Interviewer: How does a binder grip a surface where long, positively charged side chains sit beside exposed hydrophobic groups and glycine-rich backbone? That is the problem at this site on methylated-DNA--protein-cysteine methyltransferase from Peptoniphilus.

The target sequence is: MSNYDYLETTLGLMEIICEDESLIGLKLVSEKIHRECENKTSKKVKSQIKEYLNGSRKTFNIPIKLTGTDFQKKVYEETLKIPYGSTKTYGGIASSIGNPKSMRSVGMALGKNPIWIIIPCHRVIGKDKKLTGFAGGIDKKLSLLKLENPEIEIKE

The starting minibinder is: SEEEFASFPNPTPDDIEFMIRLREQGQAEAFLSLSDLVDDPVDKEFFANLVARGEEVFRRRQQ

The predicted pose of the binder on its target:
Amino acid sequence: MSNYDYLETTLGLMEIICEDESLIGLKLVSEKIHRECENKTSKKVKSQIKEYLNGSRKTFNIPIKLTGTDFQKKVYEETLKIPYGSTKTYGGIASSIGNPKSMRSVGMALGKNPIWIIIPCHRVIGKDKKLTGFAGGIDKKLSLLKLENPEIEIKE
Amino acid sequence: SEEEFASFPNPTPDDIEFMIRLREQGQAEAFLSLSDLVDDPVDKEFFANLVARGEEVFRRRQQ
Repeated sequence: MSNYDYLETTLGLMEIICEDESLIGLKLVSEKIHRECENKTSKKVKSQIKEYLNGSRKTFNIPIKLTGTDFQKKVYEETLKIPYGSTKTYGGIASSIGNPKSMRSVGMALGKNPIWIIIPCHRVIGKDKKLTGFAGGIDKKLSLLKLENPEIEIKE
Repeated sequence: SEEEFASFPNPTPDDIEFMIRLREQGQAEAFLSLSDLVDDPVDKEFFANLVARGEEVFRRRQQ
């Protein structure tokens, strides 16, 4: 049974989706479609996302449940390993999951990221430090990268 | 053939739904810039098919 909660942020309205006290979804939405129901997990999400966005939190302590295909889950697991303030390339993720030719599929999986920010798809960038955007828009991706590393060099 | 079509660079229905959501958010062009990073012709064709099929389904839903 899924429950929904919401958090207003400087990036916009975020929908929080929990199942059996695990976080399964976190995404930007234009409006509240579902009835809000705070639980222990969504309360943690709200406080920790606020701390992350104000720069005081670098890691999350929230029970998550990865959803999607086995391939998608491998991509998300490798993406979760990228430290705060660091980046990897799409090709780097593909190599890390043992399929260096899967860059297209990696890009699709990251675009479909079910738990935005906490699965840090914004930390995956194009080769030559190009910012290719499909995870919530290029402006938000750049904003998150600069929050984490103000001196980051990105080619627009 | 149907098997050839399914195994060749063919977006899944879930890929199409994802593209439609990106169009609604105004983010489709930004996402498709990923095609510039792939060198494999099969992968480039995948993105072309994603665009074409996504536009077709999106247009039909506007009717």

Designer: It has to cover the nonpolar surface without stranding the charges away from water or a partner. All structures here are computed, so every effect on binding is a prediction rather than a measurement. The binder has 63 residues, and any higher number belongs to the target.

Interviewer: Binder residues D14 and D43 form salt bridges with the target's K112 and R104, respectively, and D43 also lies against R104. What do D14E and D43E do together?

Designer: The pair is computed to be strongly unfavorable, leaving no reliable bound arrangement. Glutamate keeps the charge but adds a methylene, so reach may matter, though neither mutation can be blamed alone.

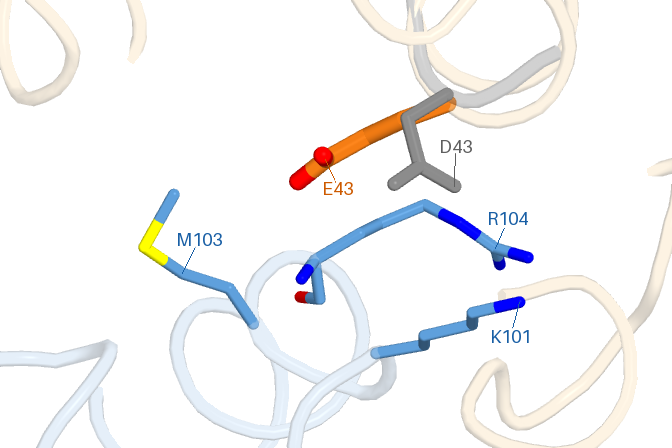
D43E laid onto the earlier pose near target K101, M103 and R104, with the old side chain gray, the new one orange and target residues blue. Dashes in these pictures mark polar contacts in a single prediction; the text follows the consensus of the predictions, so the two can differ.

Interviewer: What about D43W alone, replacing that partner of R104 in the binder's fourth helix?

Designer: It is expected to reduce affinity greatly, and the binder's placement becomes uncertain. Tryptophan can stack with arginine, but it gives up the salt bridge and may be too bulky here.

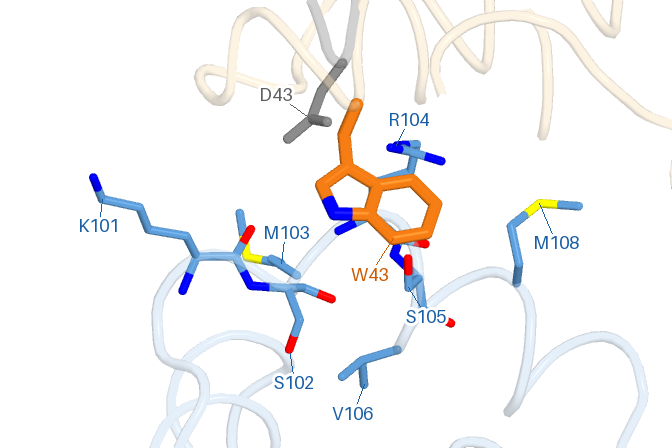
D43W laid onto the earlier pose, with target residues including M103, R104 and M108.

Interviewer: In the third helix, F31 rests against the target's M108 and F134. How does F31M fare?

Designer: The predicted effect is negative. M31 still touches M108 but not F134, and the binder's Q27 loses contact with G137. A flexible hydrophobic chain probably fills this space less fully than a flat ring.

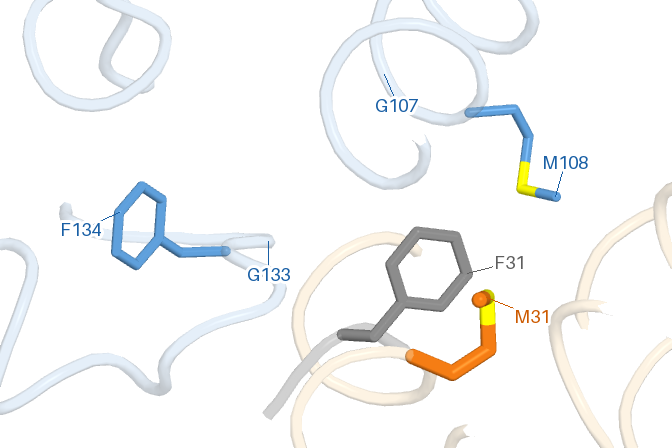
F31M beside target G107, M108, G133 and F134.

Interviewer: D15, in the second helix, touches target M108 and pairs with the charge of K112. What happens with D15E?

Designer: That mutation is computed to be highly unfavorable, with no dependable docking. Since the charge is unchanged, the shorter aspartate probably holds its carboxylate at a more suitable distance.

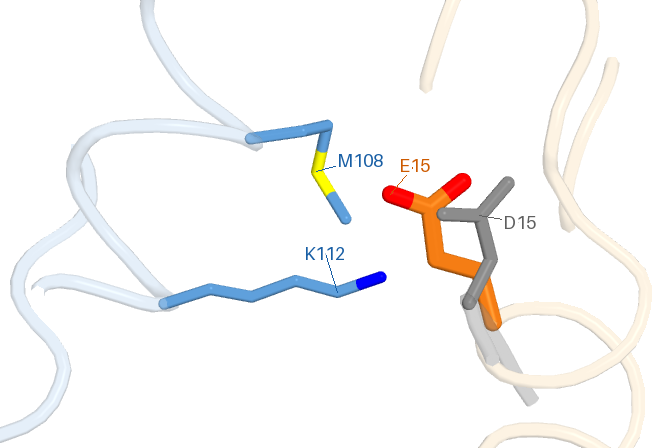
D15E with target M108 and K112.

Interviewer: Loop residue V38 grazes target M103 and R104, while F46 in the fourth helix presses against R104 and M108. What about V38I with F46L?

Designer: The predicted effect is strongly negative, and no clear binding geometry emerges. Losing the ring at 46 could weaken packing, or isoleucine could crowd the loop. This design cannot separate the two.

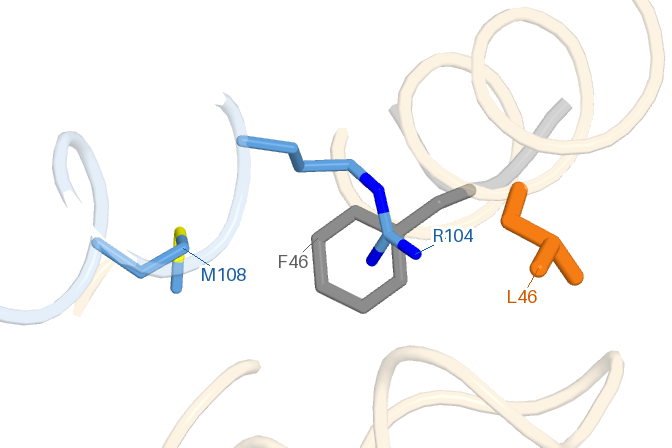
F46L with target R104 and M108.

Interviewer: A30, in the third helix, touches the target's I138. What does A30I do?

Designer: It is expected to reduce affinity sharply, and the complex is no longer well defined. A branched side chain may hold the helix away from a surface that alanine lets it approach.

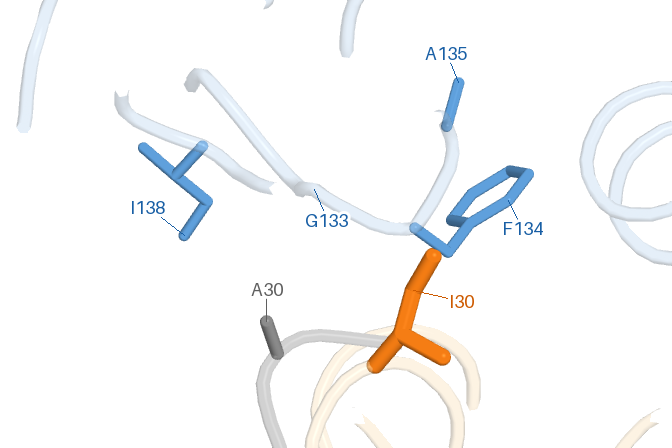
A30I laid onto the earlier pose near target G133, F134, A135 and I138.

Interviewer: Back at F31, against M108 and F134, how does F31Y compare?

Designer: It is computed to be very unfavorable, with no trustworthy placement. Tyrosine adds only a hydroxyl, which suggests that this spot lacks either the room or a hydrogen-bond partner for it.

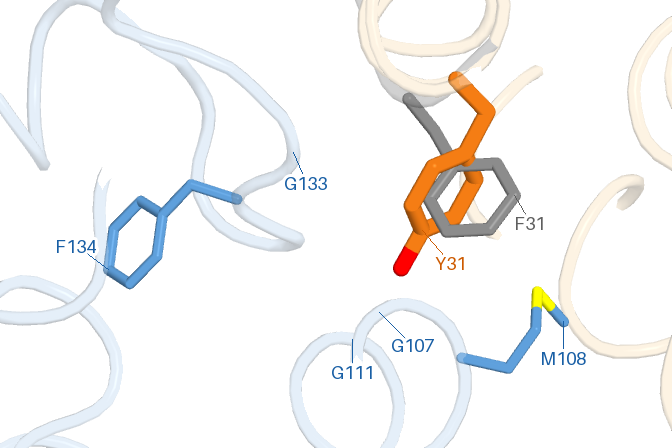
F31Y among target G107, M108, G111, G133 and F134.

Interviewer: And D15P, at the aspartate that meets M108 and K112?

Designer: The predicted effect is negative by a wide margin, and the binding mode is unresolved. Proline removes both the charge and a backbone hydrogen-bond donor, so it may distort the helix as well as forfeit the salt bridge.

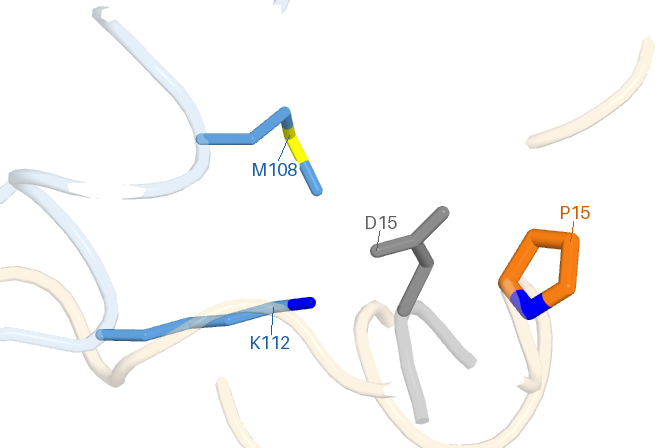
D15P laid onto the earlier pose beside target M108 and K112.

Interviewer: F47, in the fourth helix, lies against target R104. What comes of F47W?

Designer: This design is expected to reduce affinity substantially. It has no reliable fit to inspect, but the larger double ring may not be accommodated between the arginine and the binder's own side chains.

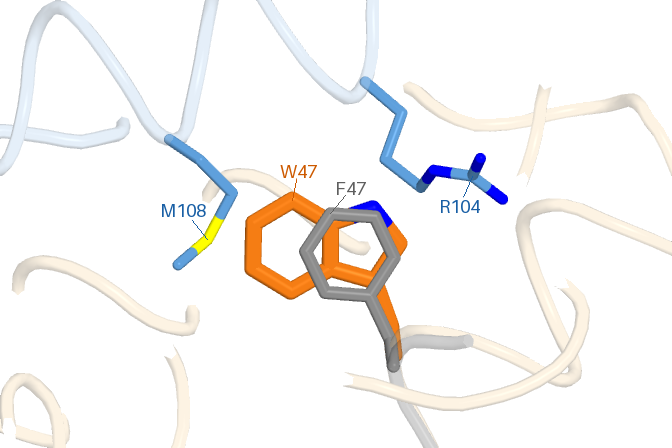
F47W with target R104 and M108.

Interviewer: What if F31R replaces the ring that contacts M108 and F134?

Designer: It is computed to be strongly unfavorable, with no convincing docked structure. Arginine would bring a charge into a largely nonpolar contact, where shedding its water is probably costly.

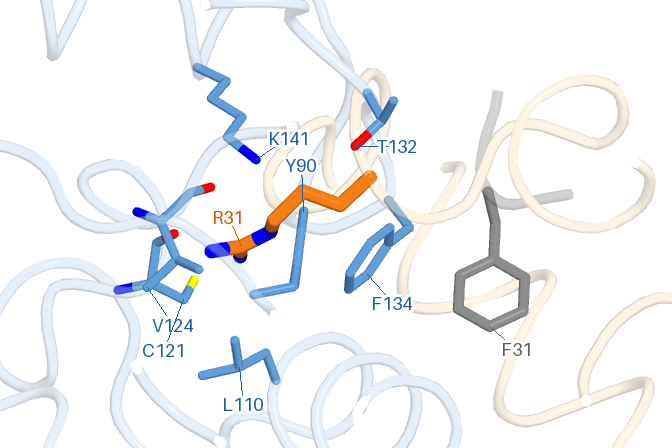
F31R laid onto the earlier pose, with target residues including Y90, T132 and F134.

Interviewer: F8, in the loop after the first helix, makes no consistent contact with the target. What does F8S do?

Designer: The predicted effect is positive, and this design becomes the current lead. S8 makes a backbone hydrogen bond to target R104, and the binder's F18 gains contact with A135. Because the bond uses the backbone, the benefit may come from letting the loop settle closer once the ring is gone.

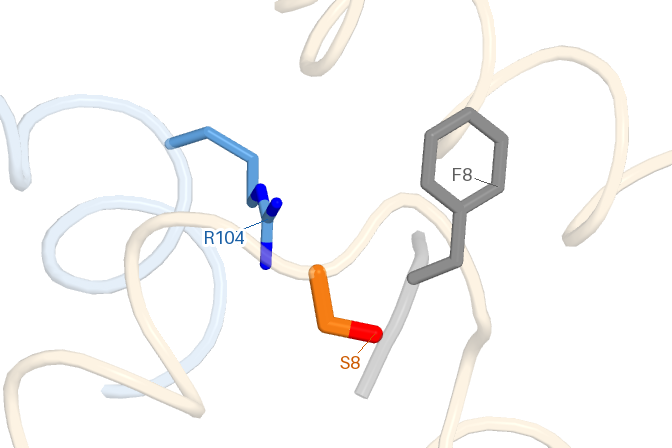
F8S beside target R104.

Interviewer: With S8 carried forward, what about D15Y, at the contact with M108 and K112?

Designer: It is expected to reduce affinity greatly, and the binder cannot be placed with confidence. Tyrosine is large and neutral. Taken with glutamate and proline, it suggests that this position needs both a short side chain and a negative charge.

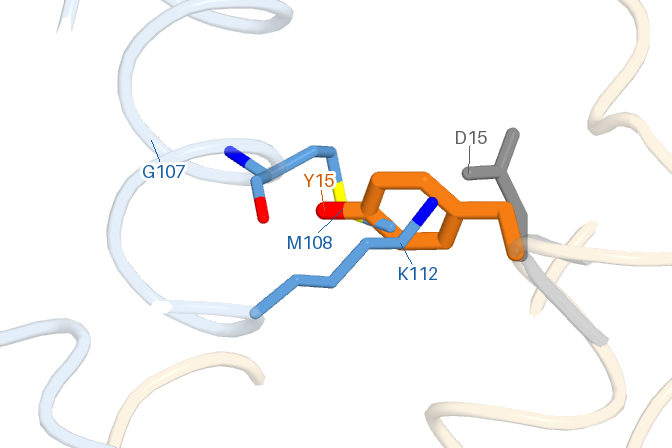
D15Y laid onto the earlier pose near target G107, M108 and K112.

Interviewer: I20, in the second helix, has no lasting target contact, and V38 now rests on M103. How do I20V and V38F fare together?

Designer: The pair is computed to be favorable, and both join S8 in the current lead. F38 covers target M103 and R104, while V20 stays out of the interface. The binder's E3 gains contact with F71, a hydrogen bond to T69 and a backbone hydrogen bond to S105, though D43 loses its packing against R104. The ring's wider coverage is a plausible cause, but neither mutation is isolated.

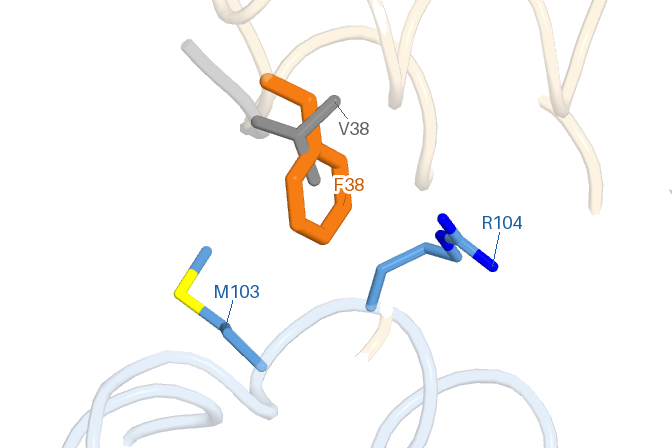
V38F with target M103 and R104.

Interviewer: S7, in the first helix, only brushes R104, and F46 sits against R104 and M108. What about S7E with F46M?

Designer: The predicted effect is strongly negative, leaving the bound geometry uncertain. Both designs that remove the F46 ring fare poorly, which hints that it matters, but each carries a second mutation.

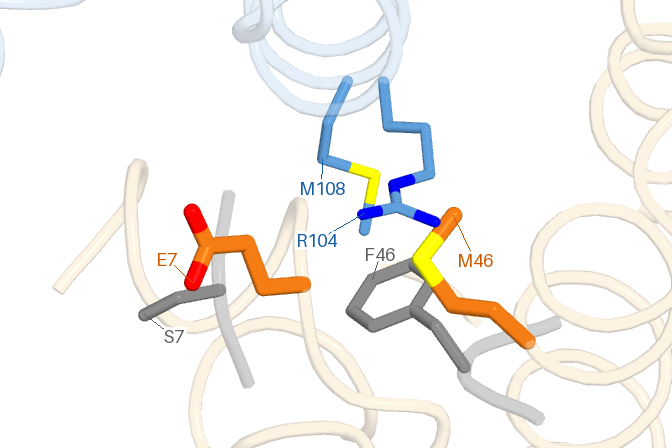
F46M and S7E with target R104 and M108.

Interviewer: F47E puts an acid where the phenyl ring meets R104. What follows?

Designer: It is computed to be highly unfavorable. E47 makes no stable target contact, and E3 loses its contacts with T69, F71 and S105, although D43 packs against R104 again. That arginine already has an acidic partner in D43, so a nonpolar face is probably more useful at 47.

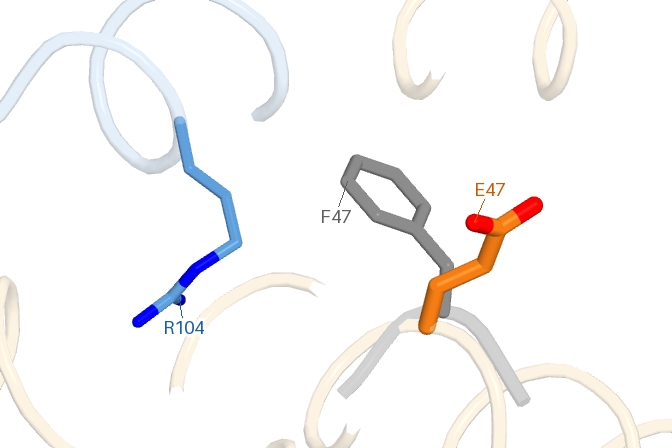
F47E beside target R104.

Interviewer: A6, in the first helix, makes a backbone hydrogen bond to R104, and F31 now lies against M108, G111 and G133. What do A6T and F31E do?

Designer: Together they are expected to reduce affinity sharply. T6 keeps the backbone bond, but E31 disengages from the target. E3 loses the same contacts as before, while D43 gains packing against R104, and F47 against M108. Losing the ring is the likelier cause, given the other mutations at 31, though T6 may contribute.

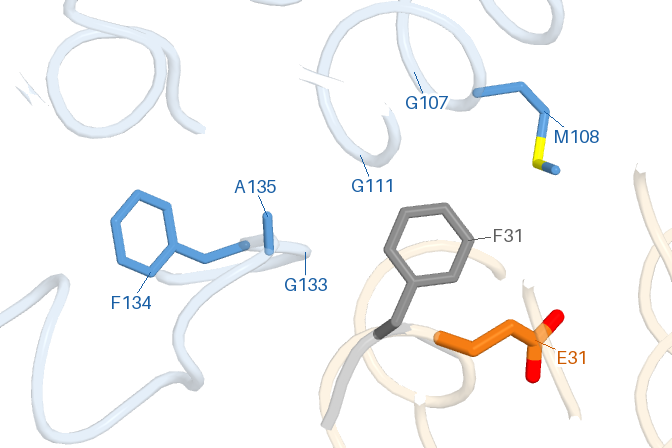
F31E with target residues including M108, G111 and G133.

Interviewer: F38 covers M103 and R104 in the current lead. How does F38Y compare?

Designer: The predicted effect is negative, so F38 stays. Y38 keeps both contacts and adds a hydrogen bond to the backbone of M103. The binder's E2 gains contact with F71 and D43 packs against R104, while E3 loses its hold on T69, F71 and S105. These contacts do not clearly explain the result. Perhaps the new bond fails to repay the cost of taking the hydroxyl out of water.

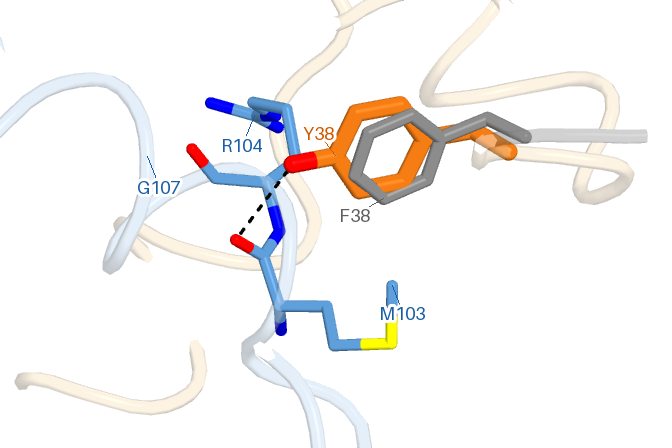
F38Y with target M103, R104 and G107.

Interviewer: F5, in the first helix, only skims the target's N99 and K101. What about F5Y?

Designer: It is expected to enhance affinity and is kept in the current lead. Y5 lies against target S105 and makes a backbone hydrogen bond to R104. E2 gains contact with F71, and A30 with G137, while E3 gives up T69, F71 and S105, so those E3 contacts appear dispensable. The first helix may simply sit better, since no specific bond to the new hydroxyl is evident.

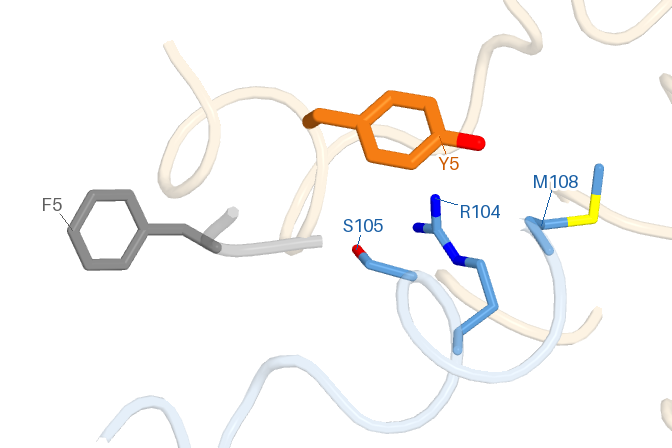
F5Y, with the old binder laid onto the new pose, near target R104, S105 and M108.

Interviewer: Which design ranks highest overall?

Designer: The one carrying F5Y, F8S, I20V and V38F. Relative to the start, this combination is computed to be strongly favorable, and its interface is predicted with confidence.

Its sequence is: SEEEYASSPNPTPDDIEFMVRLREQGQAEAFLSLSDLFDDPVDKEFFANLVARGEEVFRRRQQ

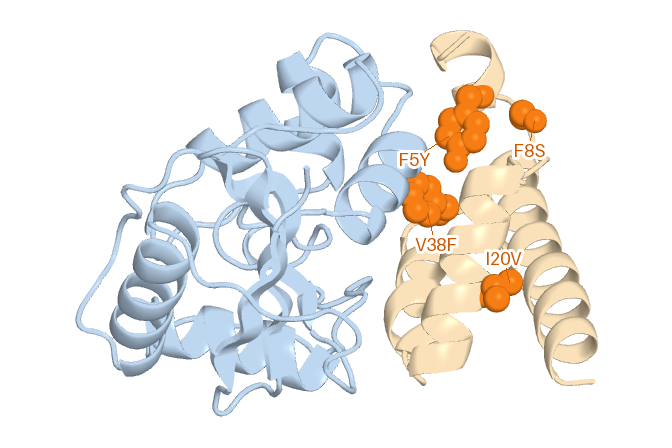
The whole final complex, with the target pale blue, the binder pale orange and the side chains that differ from the start as orange spheres.

Interviewer: So what does this target want from a binder?

Designer: The predictions favor a close hydrophobic fit around target M108 and the long side chain of R104. The binder's F18, F31, F46 and L50 surround M108, while F38, F46 and F47 flank R104, and L34 and L37 extend the patch to target Y90. Phenylalanine outranks every alternative at 31 and 47, and tyrosine at 38. Its advantage at 46 rests only on paired mutations.

For the charges, they favor short acids, with D14 and D15 facing target K112 and D43 facing R104. The evidence on length is cleanest at 15. They also favor a small residue at 30, beside target G137, and an N-terminal segment in which Y5, A6 and S8 make backbone hydrogen bonds to R104.

The changes to avoid, on these predictions, are lengthening or removing those acids, adding bulk at 30 or 47, putting a charge at 31 or 47, and adding a hydroxyl to the rings at 31 or 38.